# Designing a minibinder against protoporphyrinogen IX dehydrogenase

The target is protoporphyrinogen IX dehydrogenase [quinone] from Pseudomonadota.

Target sequence: MKSVLVLYYSHGGHTARIARRIWETIIAEGHKADLMGIVEADREGVDWNKYDTVIIGCAVIYGKMNRELVAFVNRFKAVLDAKATSFFSVSLIARAEAKCTPEGNLYTRKFLENNPWKPKDAHCFAGKVDYPNWGWLDTKAIQMIMKMTKGPTEPTAIIDYTNWDDVPEYARHCLTLQA

Starting binder sequence: DKTLAEELEEVASDDDYDDESKLAFLKVIHDALNEILEDEDLDPDDRAEFEELLAMVKKFIEEFKERLS

Structure prediction before any mutation:
Amino acid sequence: MKSVLVLYYSHGGHTARIARRIWETIIAEGHKADLMGIVEADREGVDWNKYDTVIIGCAVIYGKMNRELVAFVNRFKAVLDAKATSFFSVSLIARAEAKCTPEGNLYTRKFLENNPWKPKDAHCFAGKVDYPNWGWLDTKAIQMIMKMTKGPTEPTAIIDYTNWDDVPEYARHCLTLQA
Amino acid sequence: DKTLAEELEEVASDDDYDDESKLAFLKVIHDALNEILEDEDLDPDDRAEFEELLAMVKKFIEEFKERLS
Repeated sequence: MKSVLVLYYSHGGHTARIARRIWETIIAEGHKADLMGIVEADREGVDWNKYDTVIIGCAVIYGKMNRELVAFVNRFKAVLDAKATSFFSVSLIARAEAKCTPEGNLYTRKFLENNPWKPKDAHCFAGKVDYPNWGWLDTKAIQMIMKMTKGPTEPTAIIDYTNWDDVPEYARHCLTLQA
Repeated sequence: DKTLAEELEEVASDDDYDDESKLAFLKVIHDALNEILEDEDLDPDDRAEFEELLAMVKKFIEEFKERLS
């Protein structure tokens, strides 16, 4: 039986939804798990001795990983290096199959290559287009990128690109990881 | 029906947004274009358009970096 921390940064809630499904899957598999957002983890701290496995997820916003989450994992690098760890990213470019791997996803690849903390495992999920819930400049940037890649630009579009069958499969894979 | 170049110019000239926000926007477009242009099977007409757009984006990035310095 494993004891898992699922830690995430989410901007608009979609990464939180993925993280929750991972947490639910781990509980359903008969293991212990806690789910924490990065703000809560920073504010309240983490009792690291509770967990043998840590899954860390980050939404990619404007091509960047969240600075607070990056600072957090590097602050606790020594603790995390002693545990079974996986990192997952959530990005819109991962809607393309070739970009839905750590090697093919520019933003994930750059993070894994350049960041001091190195997870034992990595994964990519496609995100969600949610234009009505975004600011004007964010919407404009994604609309232009979608035009270039033949994707949806309608300003009322809400399209979930996440492969929701992959999420519990990833969660079960994480239960096999070793320190 | 605006071209991508016309849309880019509209954002760059929109006084409702500050120079730092515009620079962040331009960097997103820049990175996306570089990735898209790595596709060897990209339609030649699209490649020509995106290469022109990338040149415009680089020019705007330089201009806004200078204004912010």

Nothing here comes from an experiment: every structure and every effect on binding is a computed prediction.

## Around target M144 and M148

What is your best estimate of how the binder edits L4→V, L8→R and F50→Y together affect binding? They weaken it greatly, by this prediction. In the binder's first helix, L4 rests against target M144, K147 and M148, while L8 only grazes M144. Binder F50, in the third helix, also meets target M148. The variant cannot be placed reliably on the target. A shorter side chain and added polarity may suit these greasy methionines poorly, but no single edit can be blamed. The starting sequence remains the working design.

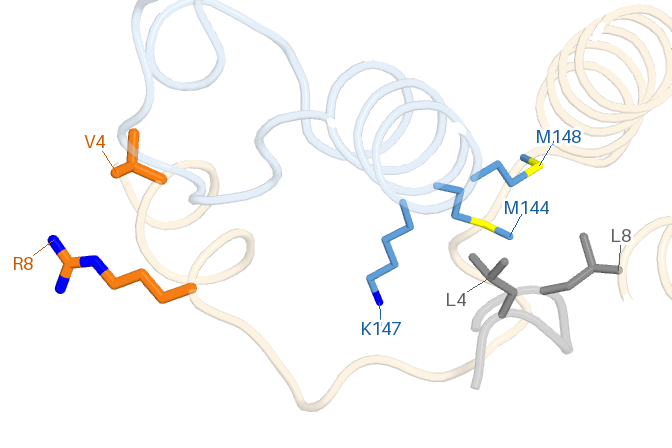
L4→V and L8→R overlaid on the earlier pose near target M144, K147 and M148, with old side chains gray, new ones orange and target residues blue. In every panel, a dashed line is a polar contact in that particular model; only those that persist from model to model count as bonds in the text.

Does combining L4→Q, L33→I and L53→K sacrifice binding strength? Yes, predicted strength falls. All three binder leucines, one from each helix, reach target M148, though L53 only just. The variant's placement is uncertain, so the cost of putting polar groups around that methionine is only an inference.

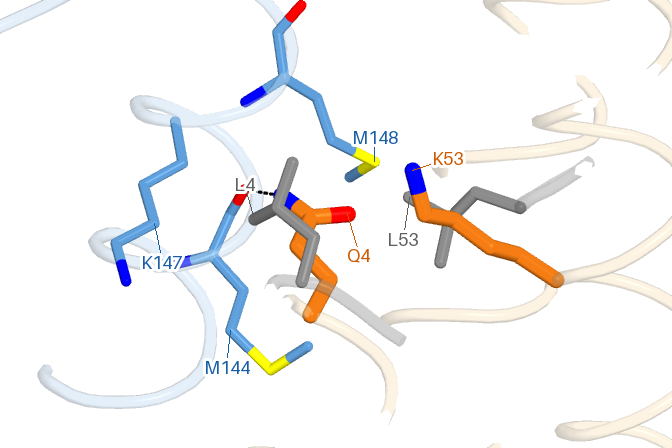
L4→Q and L53→K beside target M144, K147 and M148.

## The target's lysines

Suppose K2→M were introduced into the binder. What would happen to its binding? The model predicts little change. K2, in the binder's opening loop, only brushes target K147, whereas M2 makes a backbone hydrogen bond to it. Elsewhere, binder E7 stops packing against target K140. The edit is set aside.

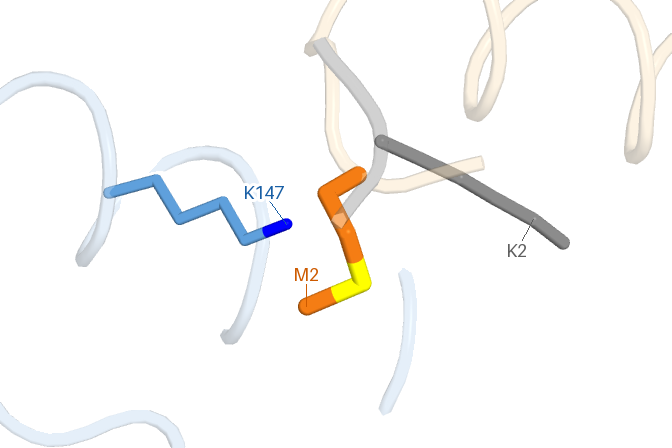
K2→M beside target K147.

Briefly, what does D46→W do to binding? Next to nothing, as modelled. Binder D46, in the third helix, forms a salt bridge with target K150, while tryptophan finds no stable partner. That charge pair therefore seems dispensable, and the working design stays as it is.

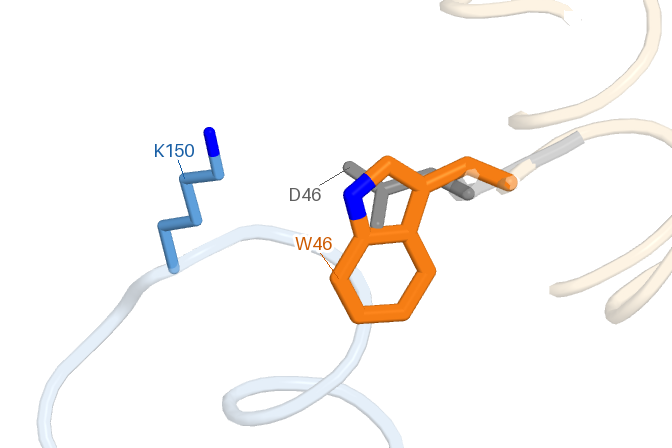
D46→W beside target K150.

What is the expected affinity change for E35→R? None to speak of. In the binder's second helix, E35 pairs with target K99 and touches L106. Arginine instead hydrogen-bonds to the backbone of target G63 and lies against G63, K64 and Y107, while binder D39 takes over the salt bridge. Repulsion from target K64 may offset the new contacts. The edit is not kept.

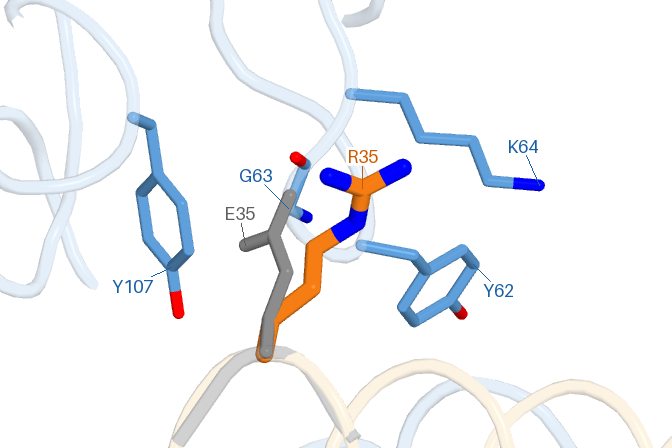
E35→R near target G63, K64 and Y107, with the old binder overlaid on the new pose.

## Along the target helix from L137 to M148

Would you estimate that L4→R, F25→V and A32→M strengthen, weaken or preserve binding? They weaken it, by this estimate. From the binder's second helix, F25 spans target L137, K140, A141 and M144, and A32 touches target I145. No dependable complex emerges. Shrinking the ring, charging binder position 4 or crowding position 32 could each contribute.

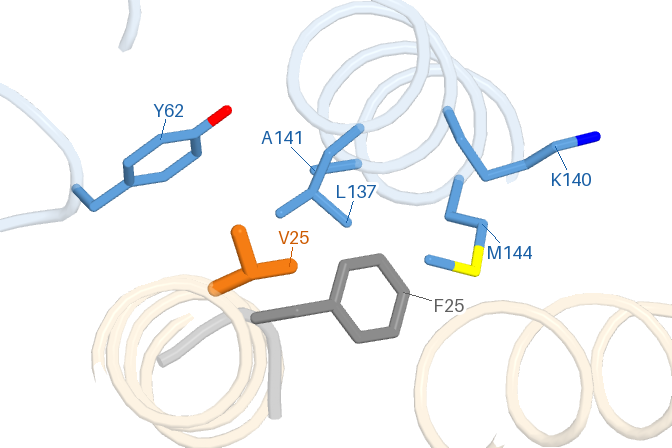
F25→V among target L137, K140, A141 and M144.

Does F25→R alone sacrifice binding strength? Yes, the predicted loss is large, and the model finds no convincing way to seat the binder. Phenylalanine offers a broad nonpolar face to the target helix, whereas arginine would probably have to bury a charge there, close to target K140.

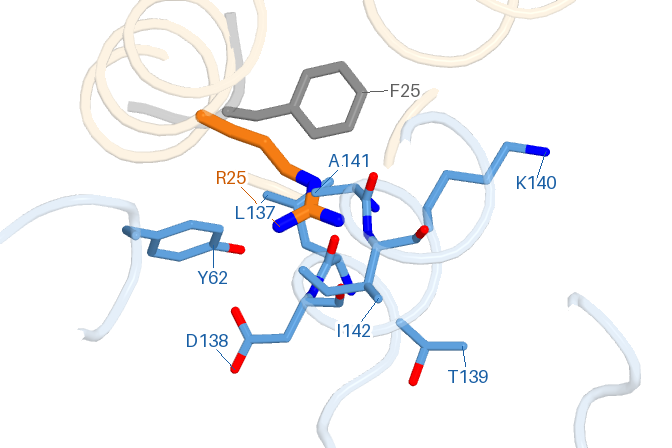
F25→R overlaid on the earlier pose near target L137, K140 and A141.

Suppose the binder carried L4→F. What would happen to its binding? It would probably weaken, according to the model. Leucine's fit against target M144, K147 and M148 gives way to an uncertain arrangement. Both side chains are hydrophobic, so this step suggests that size and shape matter here too.

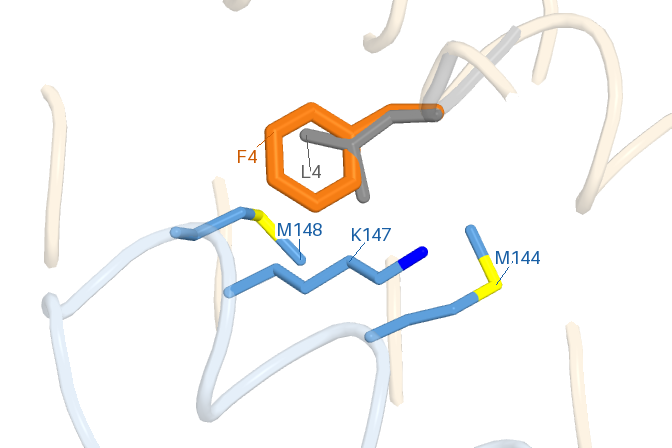
L4→F overlaid on the earlier pose beside target M144, K147 and M148.

In brief, how does V28→W affect binding? It improves predicted binding greatly. Valine, in the binder's second helix, reaches only target Y62. Tryptophan keeps that contact and extends to target A141, I142 and I145, probably filling nonpolar space that valine leaves open. Binder E10 and V11 also gain contact with target W136, and E10 pairs with target K140. This variant becomes the working design.

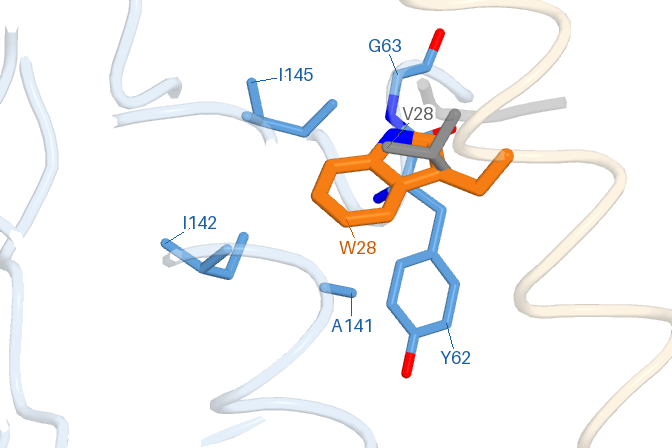
V28→W among target Y62, A141, I142 and I145.

## The two ends of the target helix

What affinity change is expected from E7→R, E10→P and D31→N? A large decrease. Binder E7 and E10, in the first helix, both form salt bridges with target K140, while binder D31, in the second, hardly reaches target K64. The variant has no reliable placement. Reversing one charge and replacing another with helix-breaking proline are plausible causes, though this step cannot separate the edits.

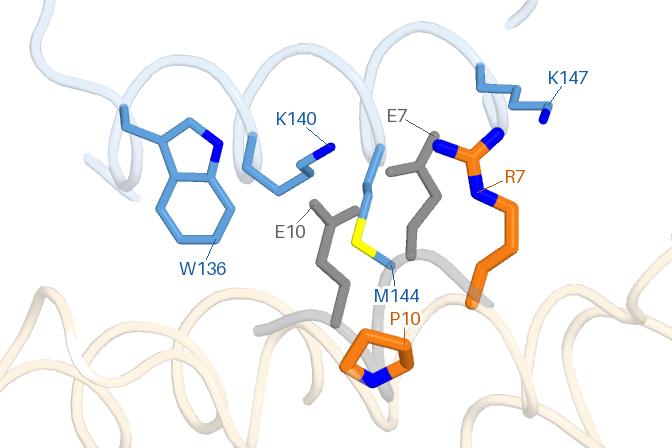
E7→R and E10→P overlaid on the earlier pose near target W136, K140 and M144.

What is your best estimate for I36→F: stronger, weaker or unchanged binding? Weaker, by this prediction. At this site in the binder's second helix, both side chains lie against target M148 and T149, so the contacts do not explain the loss.

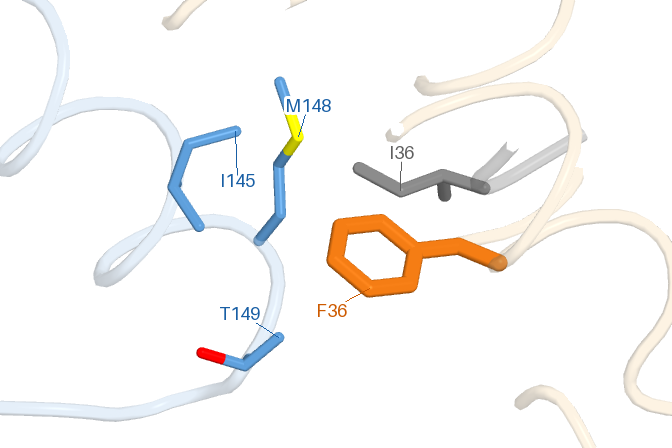
I36→F beside target I145, M148 and T149.

Do Y17→M, I36→K and F50→L sacrifice binding strength? Yes, a great deal, as computed. In the binder's loop, methionine keeps tyrosine's contacts with target W136 and L137 but loses its hydrogen bond to the W136 backbone. Binder K36 and L50 barely reach target M148, and binder L4 loses it too. Uncovering that methionine may account for much of the decline.

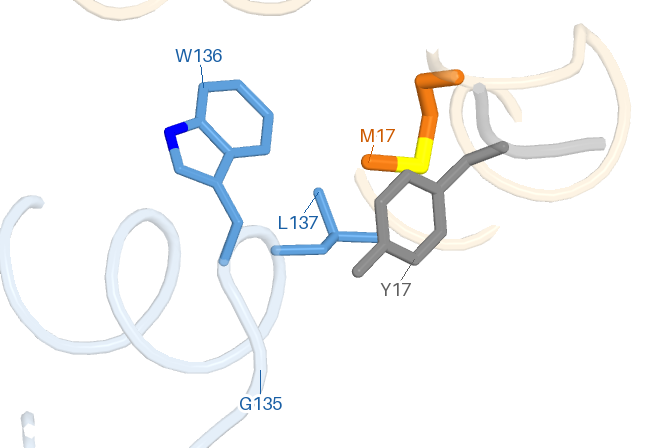
Y17→M beside target G135, W136 and L137.

## Between target Y62 and W136

Suppose E10→L, W28→E and D31→E were introduced together. How would binding respond? It is predicted to weaken sharply. Binder L10 gives up target W136 and K140, and binder E28 retains only target Y62. New salt bridges join binder E31 to target K64 and binder E38 to target K110, but these apparently cannot repay the lost contacts.

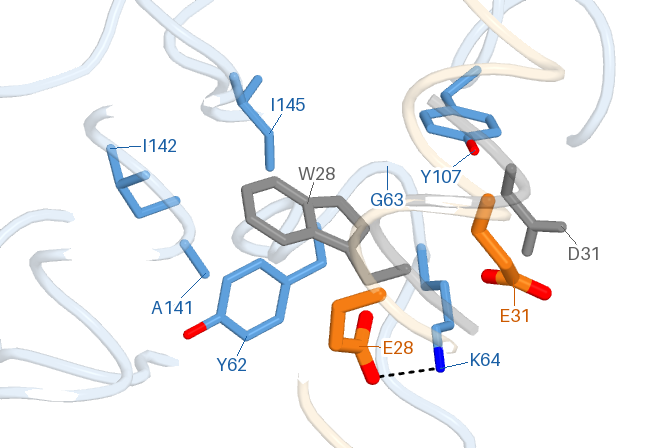
W28→E and D31→E near target Y62, K64, A141 and I145.

Briefly, what do K2→M, Y17→P and W28→I do to binding? They improve it greatly in the model. Binder I28 holds target Y62 and A141, trading I142 and I145 for L137. Binder P17 still touches target W136, though without tyrosine's hydrogen bond or L137 contact. Binder M2 keeps the backbone bond to target K147 and removes a positive charge near K140.

Elsewhere, binder S21 and F25 gain target W136 and binder A24 gains target L137, while binder E7 lets go of target K140 and M144. Proline may shape the loop so that the second helix sits more snugly, but no edit earns sole credit. All three enter the working design.

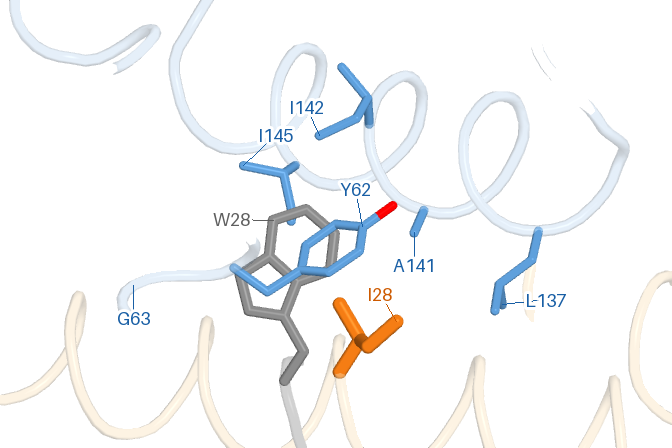
W28→I among target Y62, L137, A141, I142 and I145.

What is the expected affinity change for P17→Y, I28→V and E35→D? A large decrease. Binder V28 reaches only target Y62, and the contacts just gained by binder S21, A24 and F25 vanish. Binder D35 preserves glutamate's hydrogen bond to target Y107, while binder Y17 regains target L137 and binder E7 recovers target K140 and M144. This suggests that the second helix's packing outweighs those recovered contacts.

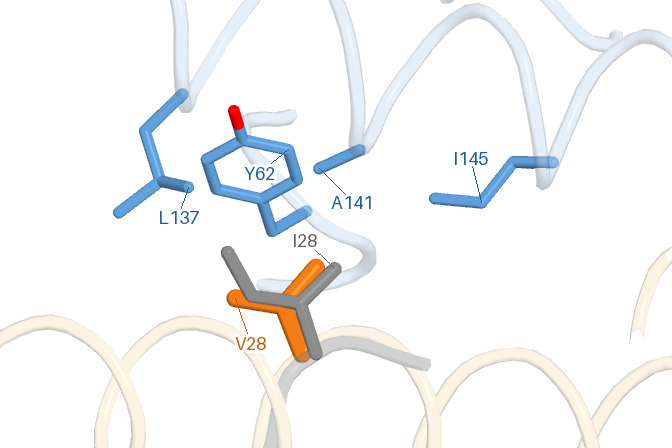
I28→V among target Y62, L137, A141 and I145.

## The face of the binder's second helix

Could you estimate whether V11→E, S21→A and A32→M strengthen, weaken or preserve binding? They weaken it greatly, by this estimate. Binder V11 and S21 both touch target W136, but E11 turns to pair with target K140 and A21 only skims the surface. Binder M32 adds target Y62 to its I145 contact, while the hydrogen bonds to target K147 and Y107 disappear. Looser packing around target W136 is one possible cause.

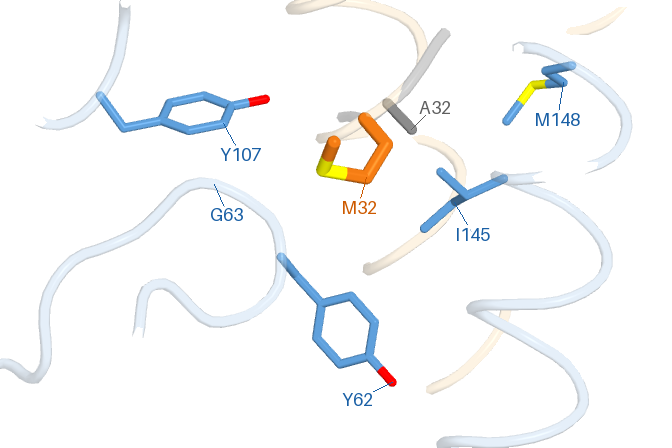
A32→M near target Y62, Y107 and I145.

Does the combination of A24→L, F25→W and I29→K sacrifice binding strength? Yes, predicted strength drops steeply. Binder A24 sits against target L137, and binder F25 and I29 share target A141 and M144. With no trustworthy structure for the variant, crowding and a buried lysine are only suspected causes.

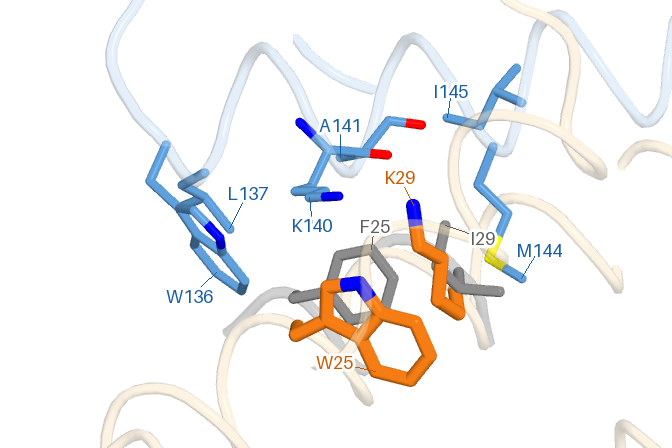
F25→W and I29→K overlaid on the earlier pose near target W136, A141 and M144.

Suppose A32→R were introduced. What would happen to binding? Probably little, the model indicates. Arginine keeps alanine's contact with target I145 and adds M148, while binder L53 gains target M144. Its long stem may lie along the surface with the charged tip in water. The edit is not kept.

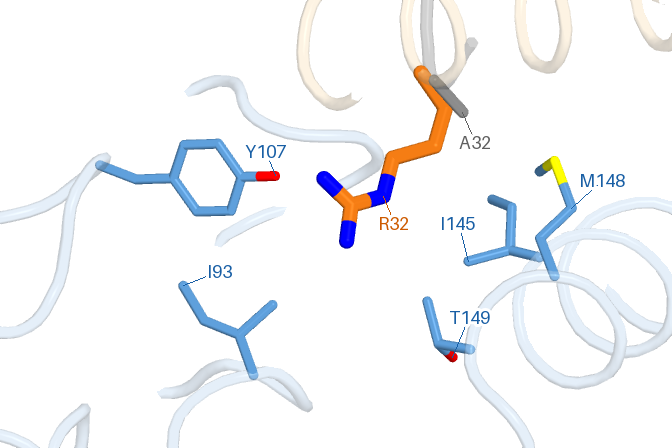
A32→R near target Y107, I145 and M148.

## What this target wants from a binder

The best design overall carries K2→M, Y17→P and V28→I, and is predicted to bind far better than the start.

Final binder sequence: DMTLAEELEEVASDDDPDDESKLAFLKIIHDALNEILEDEDLDPDDRAEFEELLAMVKKFIEEFKERLS

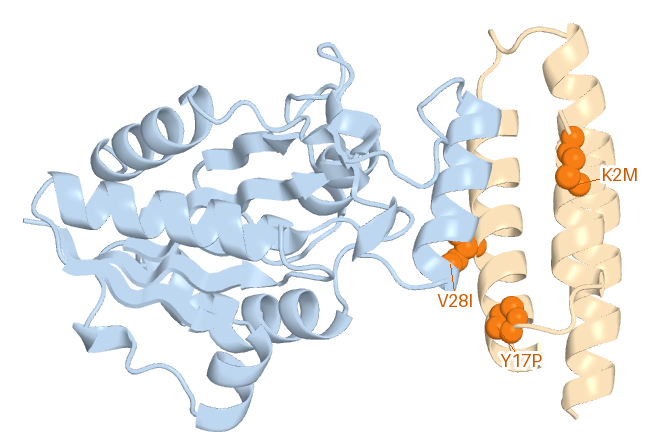
The whole final complex, with the target pale blue, the binder pale orange and side chains that differ from the start as orange spheres.

The predictions favor a well-fitted nonpolar face along the target helix from W136 to M148. At its center, the binder uses phenylalanine at 25, isoleucine at 29, and a hydrophobic residue at 28 large enough to bridge target Y62 and A141, as isoleucine and tryptophan do. Binder L4, L33, I36 and F50 cover target M148, while V11, P17, S21 and A24 fit compactly around target W136 and L137. Support for many of these choices comes only from combined edits.

The predictions disfavor arginine at binder position 25 and phenylalanine at 4 or 36. Combinations that put charge on the nonpolar face or proline in the first helix also fare poorly. Binder positions 32, 35 and 46 tolerate the single edits tried, and extra salt bridges appear to be no substitute for close hydrophobic packing.